# Editing a nanobody against dynein light chain Tctex-type 1

The target was dynein light chain Tctex-type 1: MDENLNSIVSEETTFPVDDVSKIIKSAVEEVIERNTYQHSKVKQWSDKIVEQVLNHLKDLNKSFKYITTCVIMQKNGAGFHTASSCFWDPATDGSCTVRWENKSMYCIISVFGLAI

The starting nanobody, numbered sequentially along its chain, was: QVQLQESGGGLVQAGGSLRLSCAASGRISSNYAMGWFRQAPGTEREFVAAIYRKIDLSYYADSVKGRFTISIDKAKNTVYLQMNSLKPEDTAVYYCAAGEHLRLPGSQLYWGQGTQVTVSS

The two are predicted to dock like this:
Amino acid sequence: MDENLNSIVSEETTFPVDDVSKIIKSAVEEVIERNTYQHSKVKQWSDKIVEQVLNHLKDLNKSFKYITTCVIMQKNGAGFHTASSCFWDPATDGSCTVRWENKSMYCIISVFGLAI
Amino acid sequence: QVQLQESGGGLVQAGGSLRLSCAASGRISSNYAMGWFRQAPGTEREFVAAIYRKIDLSYYADSVKGRFTISIDKAKNTVYLQMNSLKPEDTAVYYCAAGEHLRLPGSQLYWGQGTQVTVSS
């Protein structure tokens, strides 16, 4: 149950997972929605996605430091796995990972937020 | 180019409710947020609530969470602020605002003229 200290730690000091998920999905859709994988463009796409995500994160909550990562991978049958682990404050800090794909590529975006 | 017109302000007893409206005229980018700020005499204008049109995301100042609800009618280009459980400290002029990022410093915002909300004890 979360009615004790975690309930008192308001939404301003709690990582807003659902809001962050919406921000990530919108950024990916806007930047790469219909494009086919192009090695020459993935740097531009990933930079733009991260920029849009960070700008919206700044608008949401000034009490967090954020780390945003973006991986774009061509669909070619190769296996791929990532993992992360954090020493942080589980009452306030959090993360959100969105796995997006189209016909030719995967896009995996993670946001980590540390309350300050 | 964008004009914002607030309505719905007035006098209400503590514990009561009011609904503010902000109608936008002109073209509003789908990337724009619309929302509300308020200013009491002798204080700085403070953020109240905002809603993003494109990502269907809303957020609130801590002082109003659970009491205020922002919504939008995209067809009418009108944003609403339902204010419940009003307190005397909610007394202020409420301003509608629009722009890409309402809380990011340096953002260019369009502003309405404001509507007075007075909450009596």

All structures and effects on binding described here were computed, not measured.

## Trial 1: L57G

The first edit removed the side chain of L57 in the binder's CDR2. Its contacts were unknown, because the starting design could not be placed reliably on the target. In the presence of L57G, predicted binding appeared diminished. The variant's placement was also uncertain, and the starting sequence remained the working design.

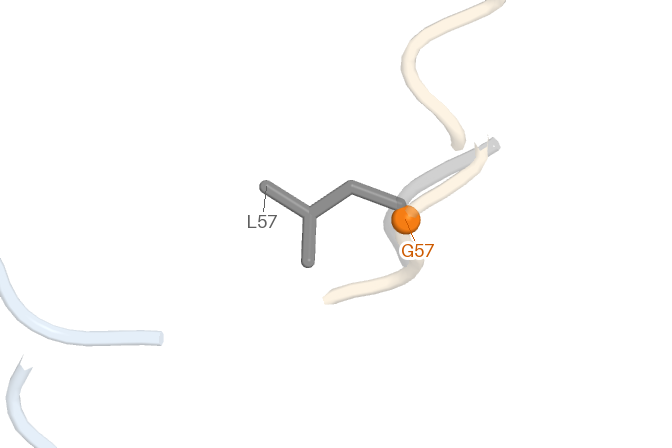
L57G, with the old binder laid onto the new pose: old side chain gray, new orange, and target residues blue, though none lies close enough to appear here. Each close-up shows one of several predicted models, with close polar atoms joined by dashes; the text counts only contacts that most of the models share.

## Trial 2: R103Y

Tyrosine replaced R103 in CDR3, whose partners were likewise unknown. For this binder, R103Y was predicted to hinder binding. No dependable pose emerged to explain why, and the edit was dropped.

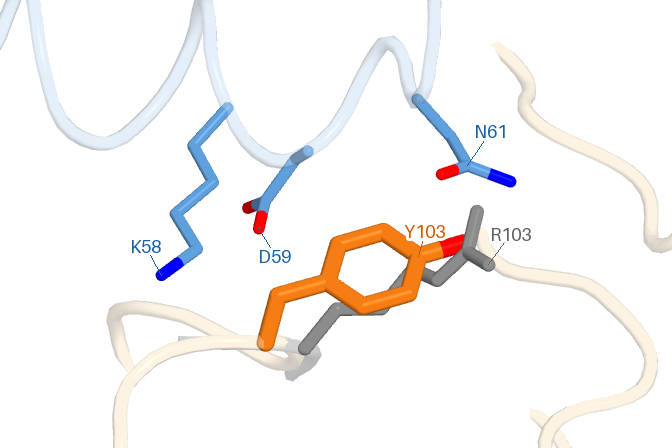
R103Y near target K58, D59 and N61, with the old binder laid onto the new pose.

## Trial 3: L104R

L104 in CDR3, also without assigned contacts, became a charged arginine. The computed verdict for binding was impairment, and leucine stayed. The pose remained unresolved, so a preference for a nonpolar residue could only be suspected.

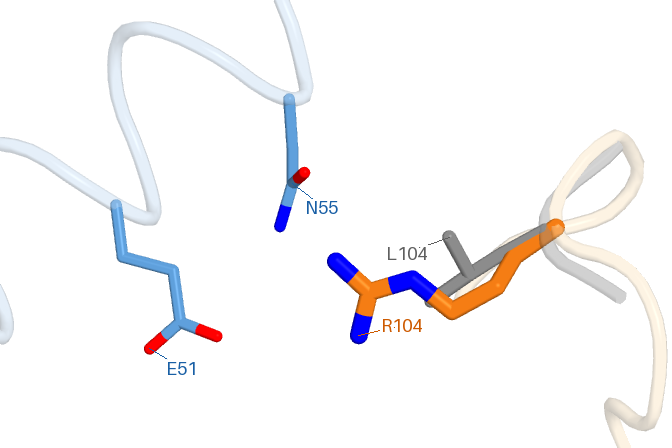
L104R near target E51 and N55, with the old binder laid onto the new pose.

## Trial 4: K54R, I55Y and L102V

K54R and I55Y enlarged two CDR2 side chains, while L102V shortened one in CDR3; none had established partners. With these edits, modelled binding appeared diminished, and they were discarded. Without a reliable pose or separate variants, the loss could not be apportioned.

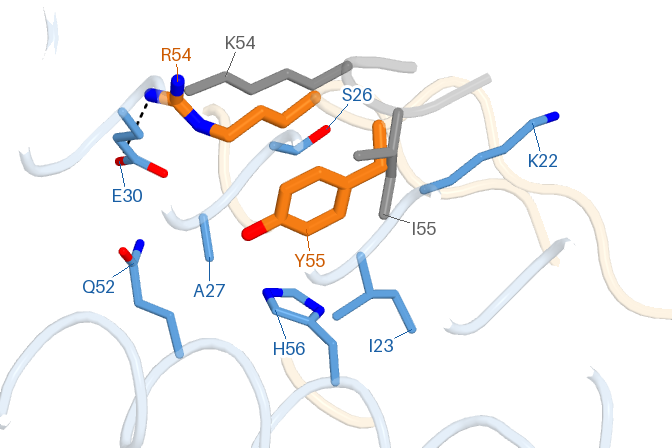
I55Y and K54R with target K22, I23, S26, E30 and H56.

## Trial 5: L104I

The binder's L104, still unplaced, became its isomer isoleucine. L104I was predicted to be binding-neutral and was not retained. The pose stayed uncertain, but similar size and hydrophobicity plausibly made the exchange tolerable.

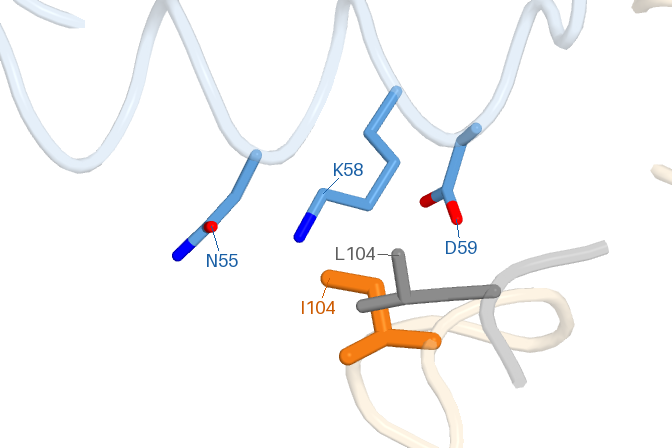
L104I with target N55, K58 and D59.

## Trial 6: N31L, I55F and Y59L

N31L in CDR1 accompanied I55F and Y59L in CDR2, all at positions with undetermined contacts. The predicted verdict was impairment, leaving the working design unchanged. No trustworthy interface was available to show which edit was responsible.

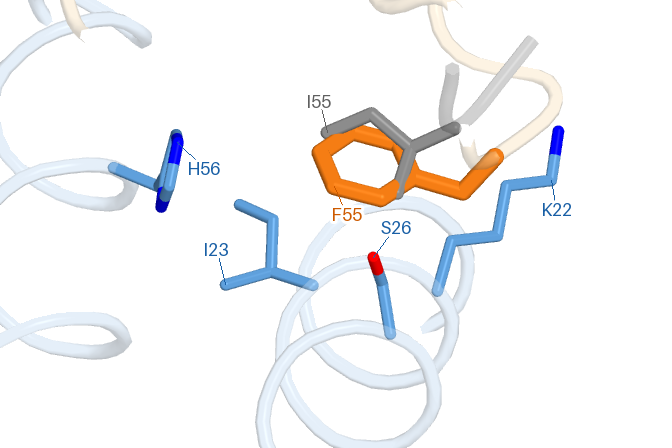
I55F with target K22, I23, S26 and H56.

## Trial 7: H101Y, R103H and Q108K

Three CDR3 residues with no known partners changed together through H101Y, R103H and Q108K. In their presence, predicted binding appeared greatly enhanced, and this variant became the working design.

The binder now adopted a well-defined pose. Its Y101 lay against target N55, H56 and D59, on a helix. Its H103 touched target D59 and N61 and made a backbone hydrogen bond to D59, whereas its K108 had no consistent contact. A larger ring at 101 may have helped, as may removing an arginine near target K58, but neither change was isolated.

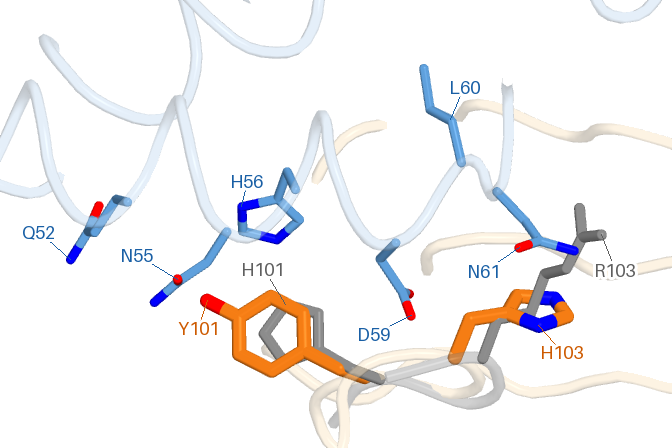
H101Y and R103H with target N55, H56, D59 and N61.

## Trial 8: L102R

Arginine replaced the binder's L102, whose backbone hydrogen-bonded to target D59. L102R was predicted to hinder binding severely and was rejected. The defined pose disappeared. Despite the acidic partner nearby, this position may have needed a hydrophobic side chain to support the shape of CDR3.

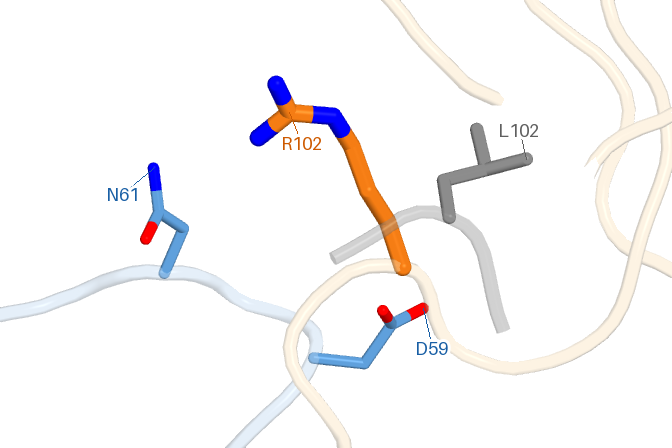
L102R near target D59 and N61, with the variant laid onto the earlier design's pose.

## Trial 9: Y52R, I55V and H103R

This trial combined Y52R, I55V and H103R. The binder's Y52 had touched target H56 and hydrogen-bonded to D59; its I55 had nestled among target K22, I23, S26 and H56; and its H103 had engaged target D59 and N61. The computed verdict was severe impairment, and none was kept. The binder could no longer be placed reliably, perhaps because both contacting loops were disturbed at once.

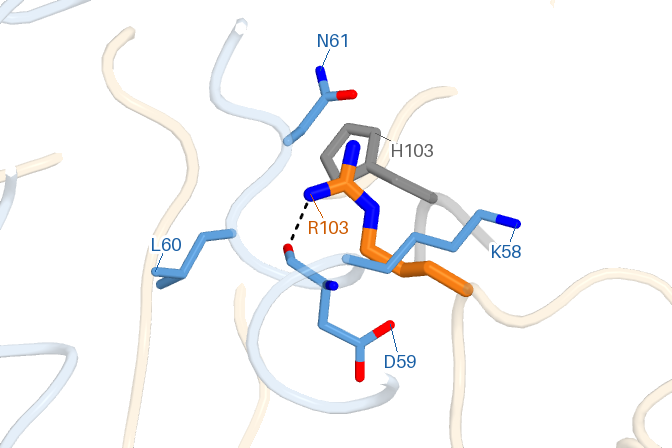
H103R with target K58, D59, L60 and N61.

## Trial 10: Y52K

The binder's Y52, adjoining target H56 and D59, was next changed alone to lysine. In the presence of Y52K, modelled binding appeared enhanced, and the edit entered the working design.

K52 kept both neighbours, forming a salt bridge with target D59 and a hydrogen bond to target H56. The binder's Y59 also gained a hydrogen bond to target D59. Charge pairing probably outweighed two losses: the contact of binder L57 with target K22, and the backbone hydrogen bond from binder L104 to target D59.

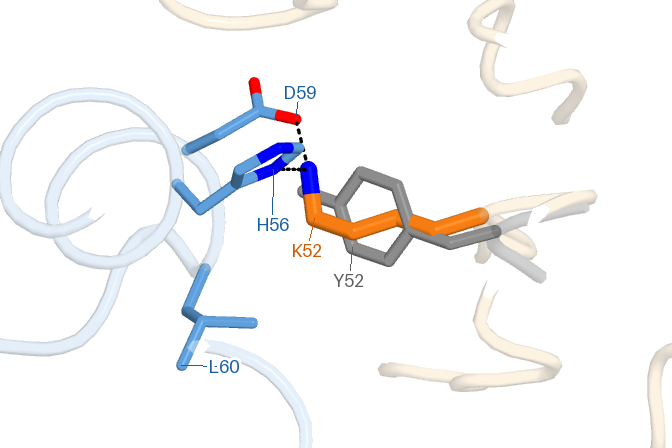
Y52K with target H56, D59 and L60.

## Trial 11: Y101L

Leucine replaced the binder's Y101, which rested on target N55, H56 and D59. For this binder, Y101L was predicted to hinder binding, so tyrosine stayed. Leucine reached the same residues, while binder I55 lost target S26 and binder L57 regained target K22. A flat ring may have covered this helical surface better than a branched chain.

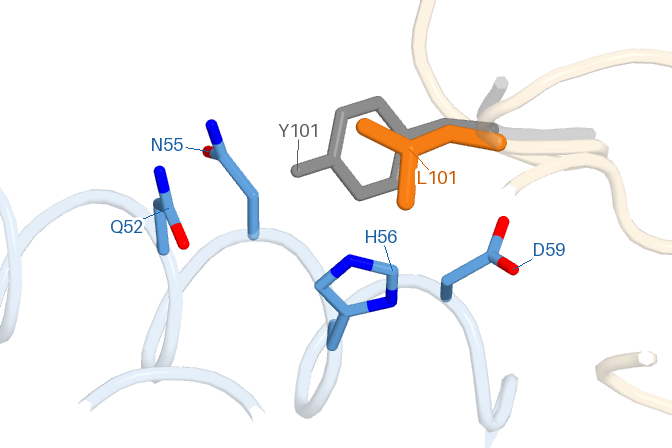
Y101L with target Q52, N55, H56 and D59.

## Trial 12: K54Y, H103Y and L104A

K54Y replaced a CDR2 lysine salt-bridged to target E30, H103Y altered a neighbour of target D59 and N61, and L104A trimmed a side chain touching target N55 and K58. The predicted verdict was severe impairment, and all were discarded.

The binder's Y54 hydrogen-bonded to target H56, but the salt bridge was gone. Its Y103 added target K58, while its A104 kept only target N55. Elsewhere, binder I55 lost target I23, binder Y59 lost its hydrogen bond to target D59, and framework F47 reached target N61. Lost charge pairing and reduced packing could both have contributed.

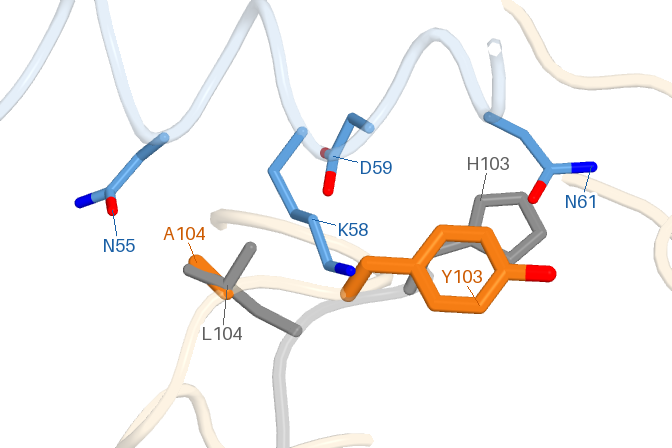
H103Y and L104A with target N55, K58, D59 and N61.

## Trial 13: Y101F

Y101F removed only the hydroxyl from the binder's ring on target N55, H56 and D59. Predicted binding appeared unaffected, and the working design kept tyrosine. Phenylalanine preserved those contacts, and binder L57 regained target K22. Read alongside Y101L, this suggested that the ring mattered more than its hydroxyl.

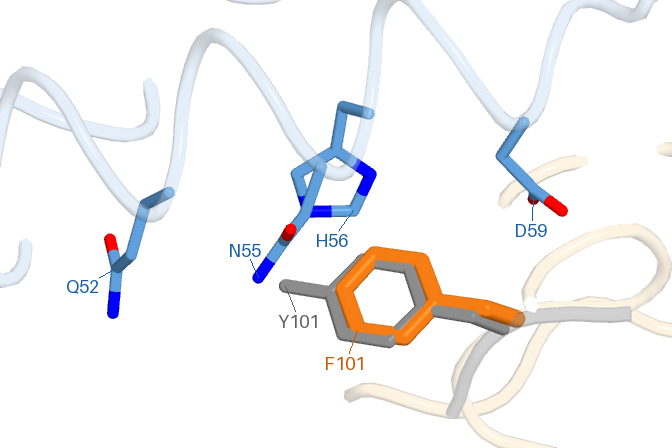
Y101F with target Q52, N55, H56 and D59.

## Trial 14: L104A

The binder's L104, lying against target N55 and K58, was now shortened to alanine on its own. L104A was computed to hinder binding and was dropped. Alanine no longer reached target K58, although binder H103 now did, and the shifts at binder F47, I55 and Y59 seen in trial 12 recurred. Leucine's bulk probably helped seat the binder. The larger loss in trial 12 implied a further cost from K54Y, H103Y or both.

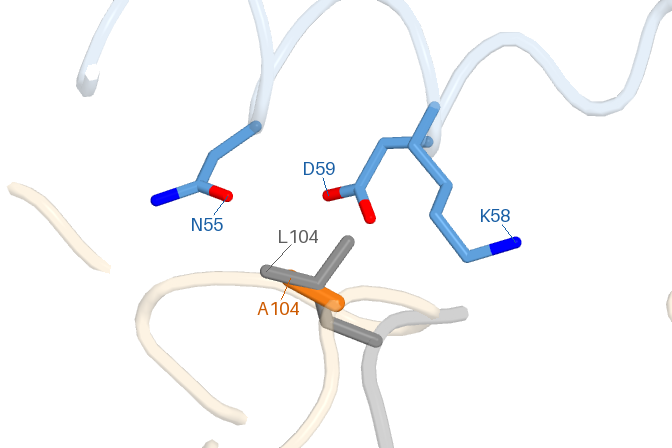
L104A with target N55, K58 and D59.

## Trial 15: L102F

Phenylalanine replaced the binder's L102, which engaged target D59 only through its backbone. The predicted verdict for binding was improvement, and L102F joined the working design. The backbone hydrogen bond persisted, and binder L104 gained contact with target D59. Since the ring added no target contact itself, it may have steadied CDR3 through hydrophobic packing that arginine could not supply.

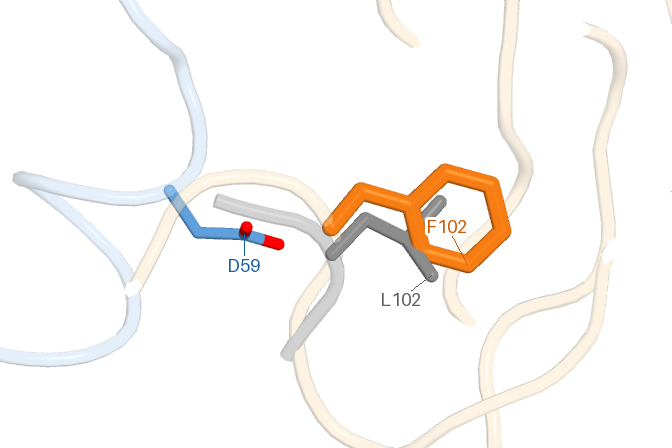
L102F with target D59.

## Trial 16: L104Y

The binder's L104, now touching target N55, K58 and D59, became tyrosine. In the presence of L104Y, modelled binding appeared diminished, so leucine remained. Tyrosine gained a hydrogen bond to target N55 but lost contact with D59. Together with the arginine, isoleucine and alanine variants, this pointed to a preference for a medium-sized aliphatic side chain.

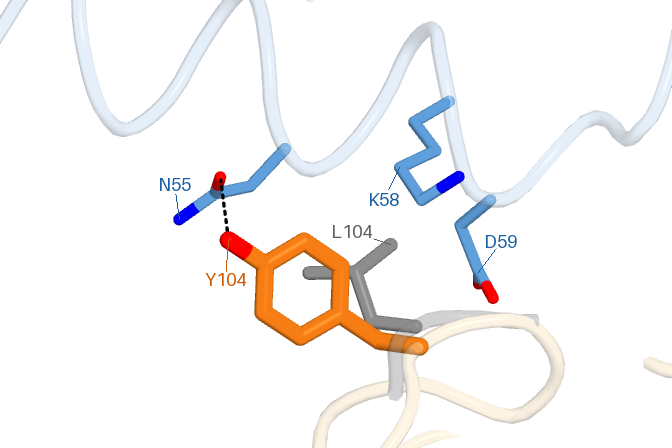
L104Y with target N55, K58 and D59.

## Trial 17: D56H

Histidine replaced D56 in CDR2, whose backbone hydrogen-bonded to target K22. D56H was predicted to be binding-neutral and was not carried forward. The bond survived, presumably because it did not depend on the side chain.

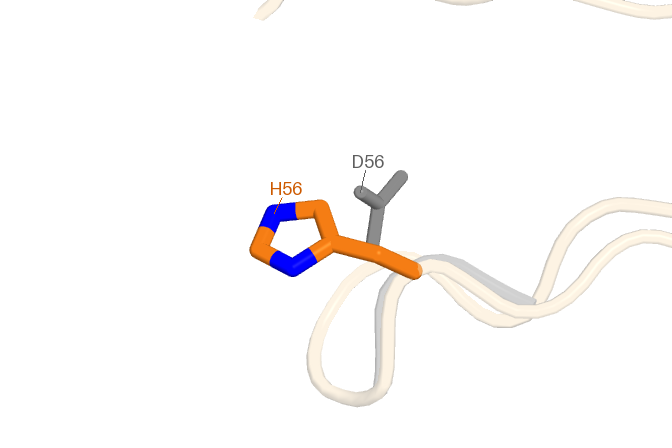
D56H, with no target residue close enough to be drawn.

## Trial 18: L57P

Proline replaced the binder's L57, which lay against target D19, K22 and I23. The computed verdict was severe impairment, and the edit was rejected. No reliable pose remained. Proline may have distorted CDR2 and, like glycine earlier, lacked leucine's hydrophobic reach.

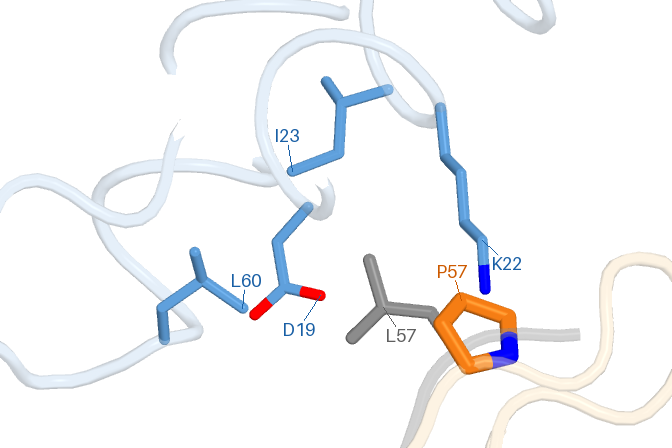
L57P near target D19, K22, I23 and L60, with the variant laid onto the earlier design's pose.

## The resulting design and the target's preferences

The best design carried Y52K, H101Y, L102F, R103H and Q108K, and was predicted to bind far better than the start. Its sequence was: QVQLQESGGGLVQAGGSLRLSCAASGRISSNYAMGWFRQAPGTEREFVAAIKRKIDLSYYADSVKGRFTISIDKAKNTVYLQMNSLKPEDTAVYYCAAGEYFHLPGSKLYWGQGTQVTVSS

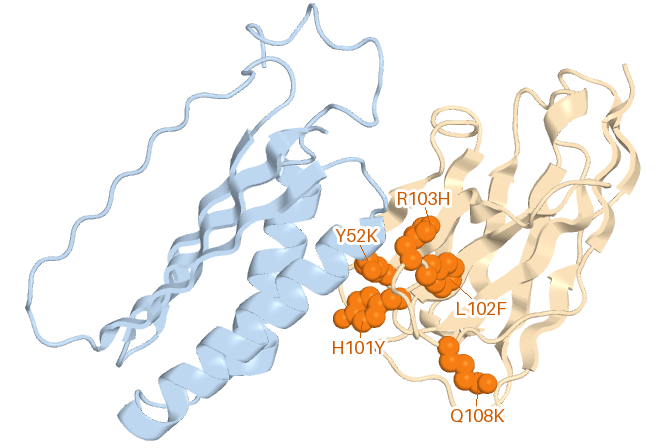
The whole final complex, with the target pale blue, the binder pale orange and side chains that differ from the start as orange spheres.

The predictions favored a binder that surrounded target D59, using a salt bridge from K52 and hydrogen bonds from Y59 and the CDR3 backbone. In CDR3 they favored an aromatic ring at 101, phenylalanine at 102 and a leucine-sized aliphatic residue at 104. Histidine at 103 fitted this interface, although its contribution was never isolated. In CDR2, K54 paired with target E30, while hydrophobic I55 and L57 covered the target helix around K22 and I23; positions 54 and 55 were edited only in combinations.

The predictions argued against glycine or proline at binder position 57, leucine at 101, arginine at 102, and small, charged or aromatic residues at 104.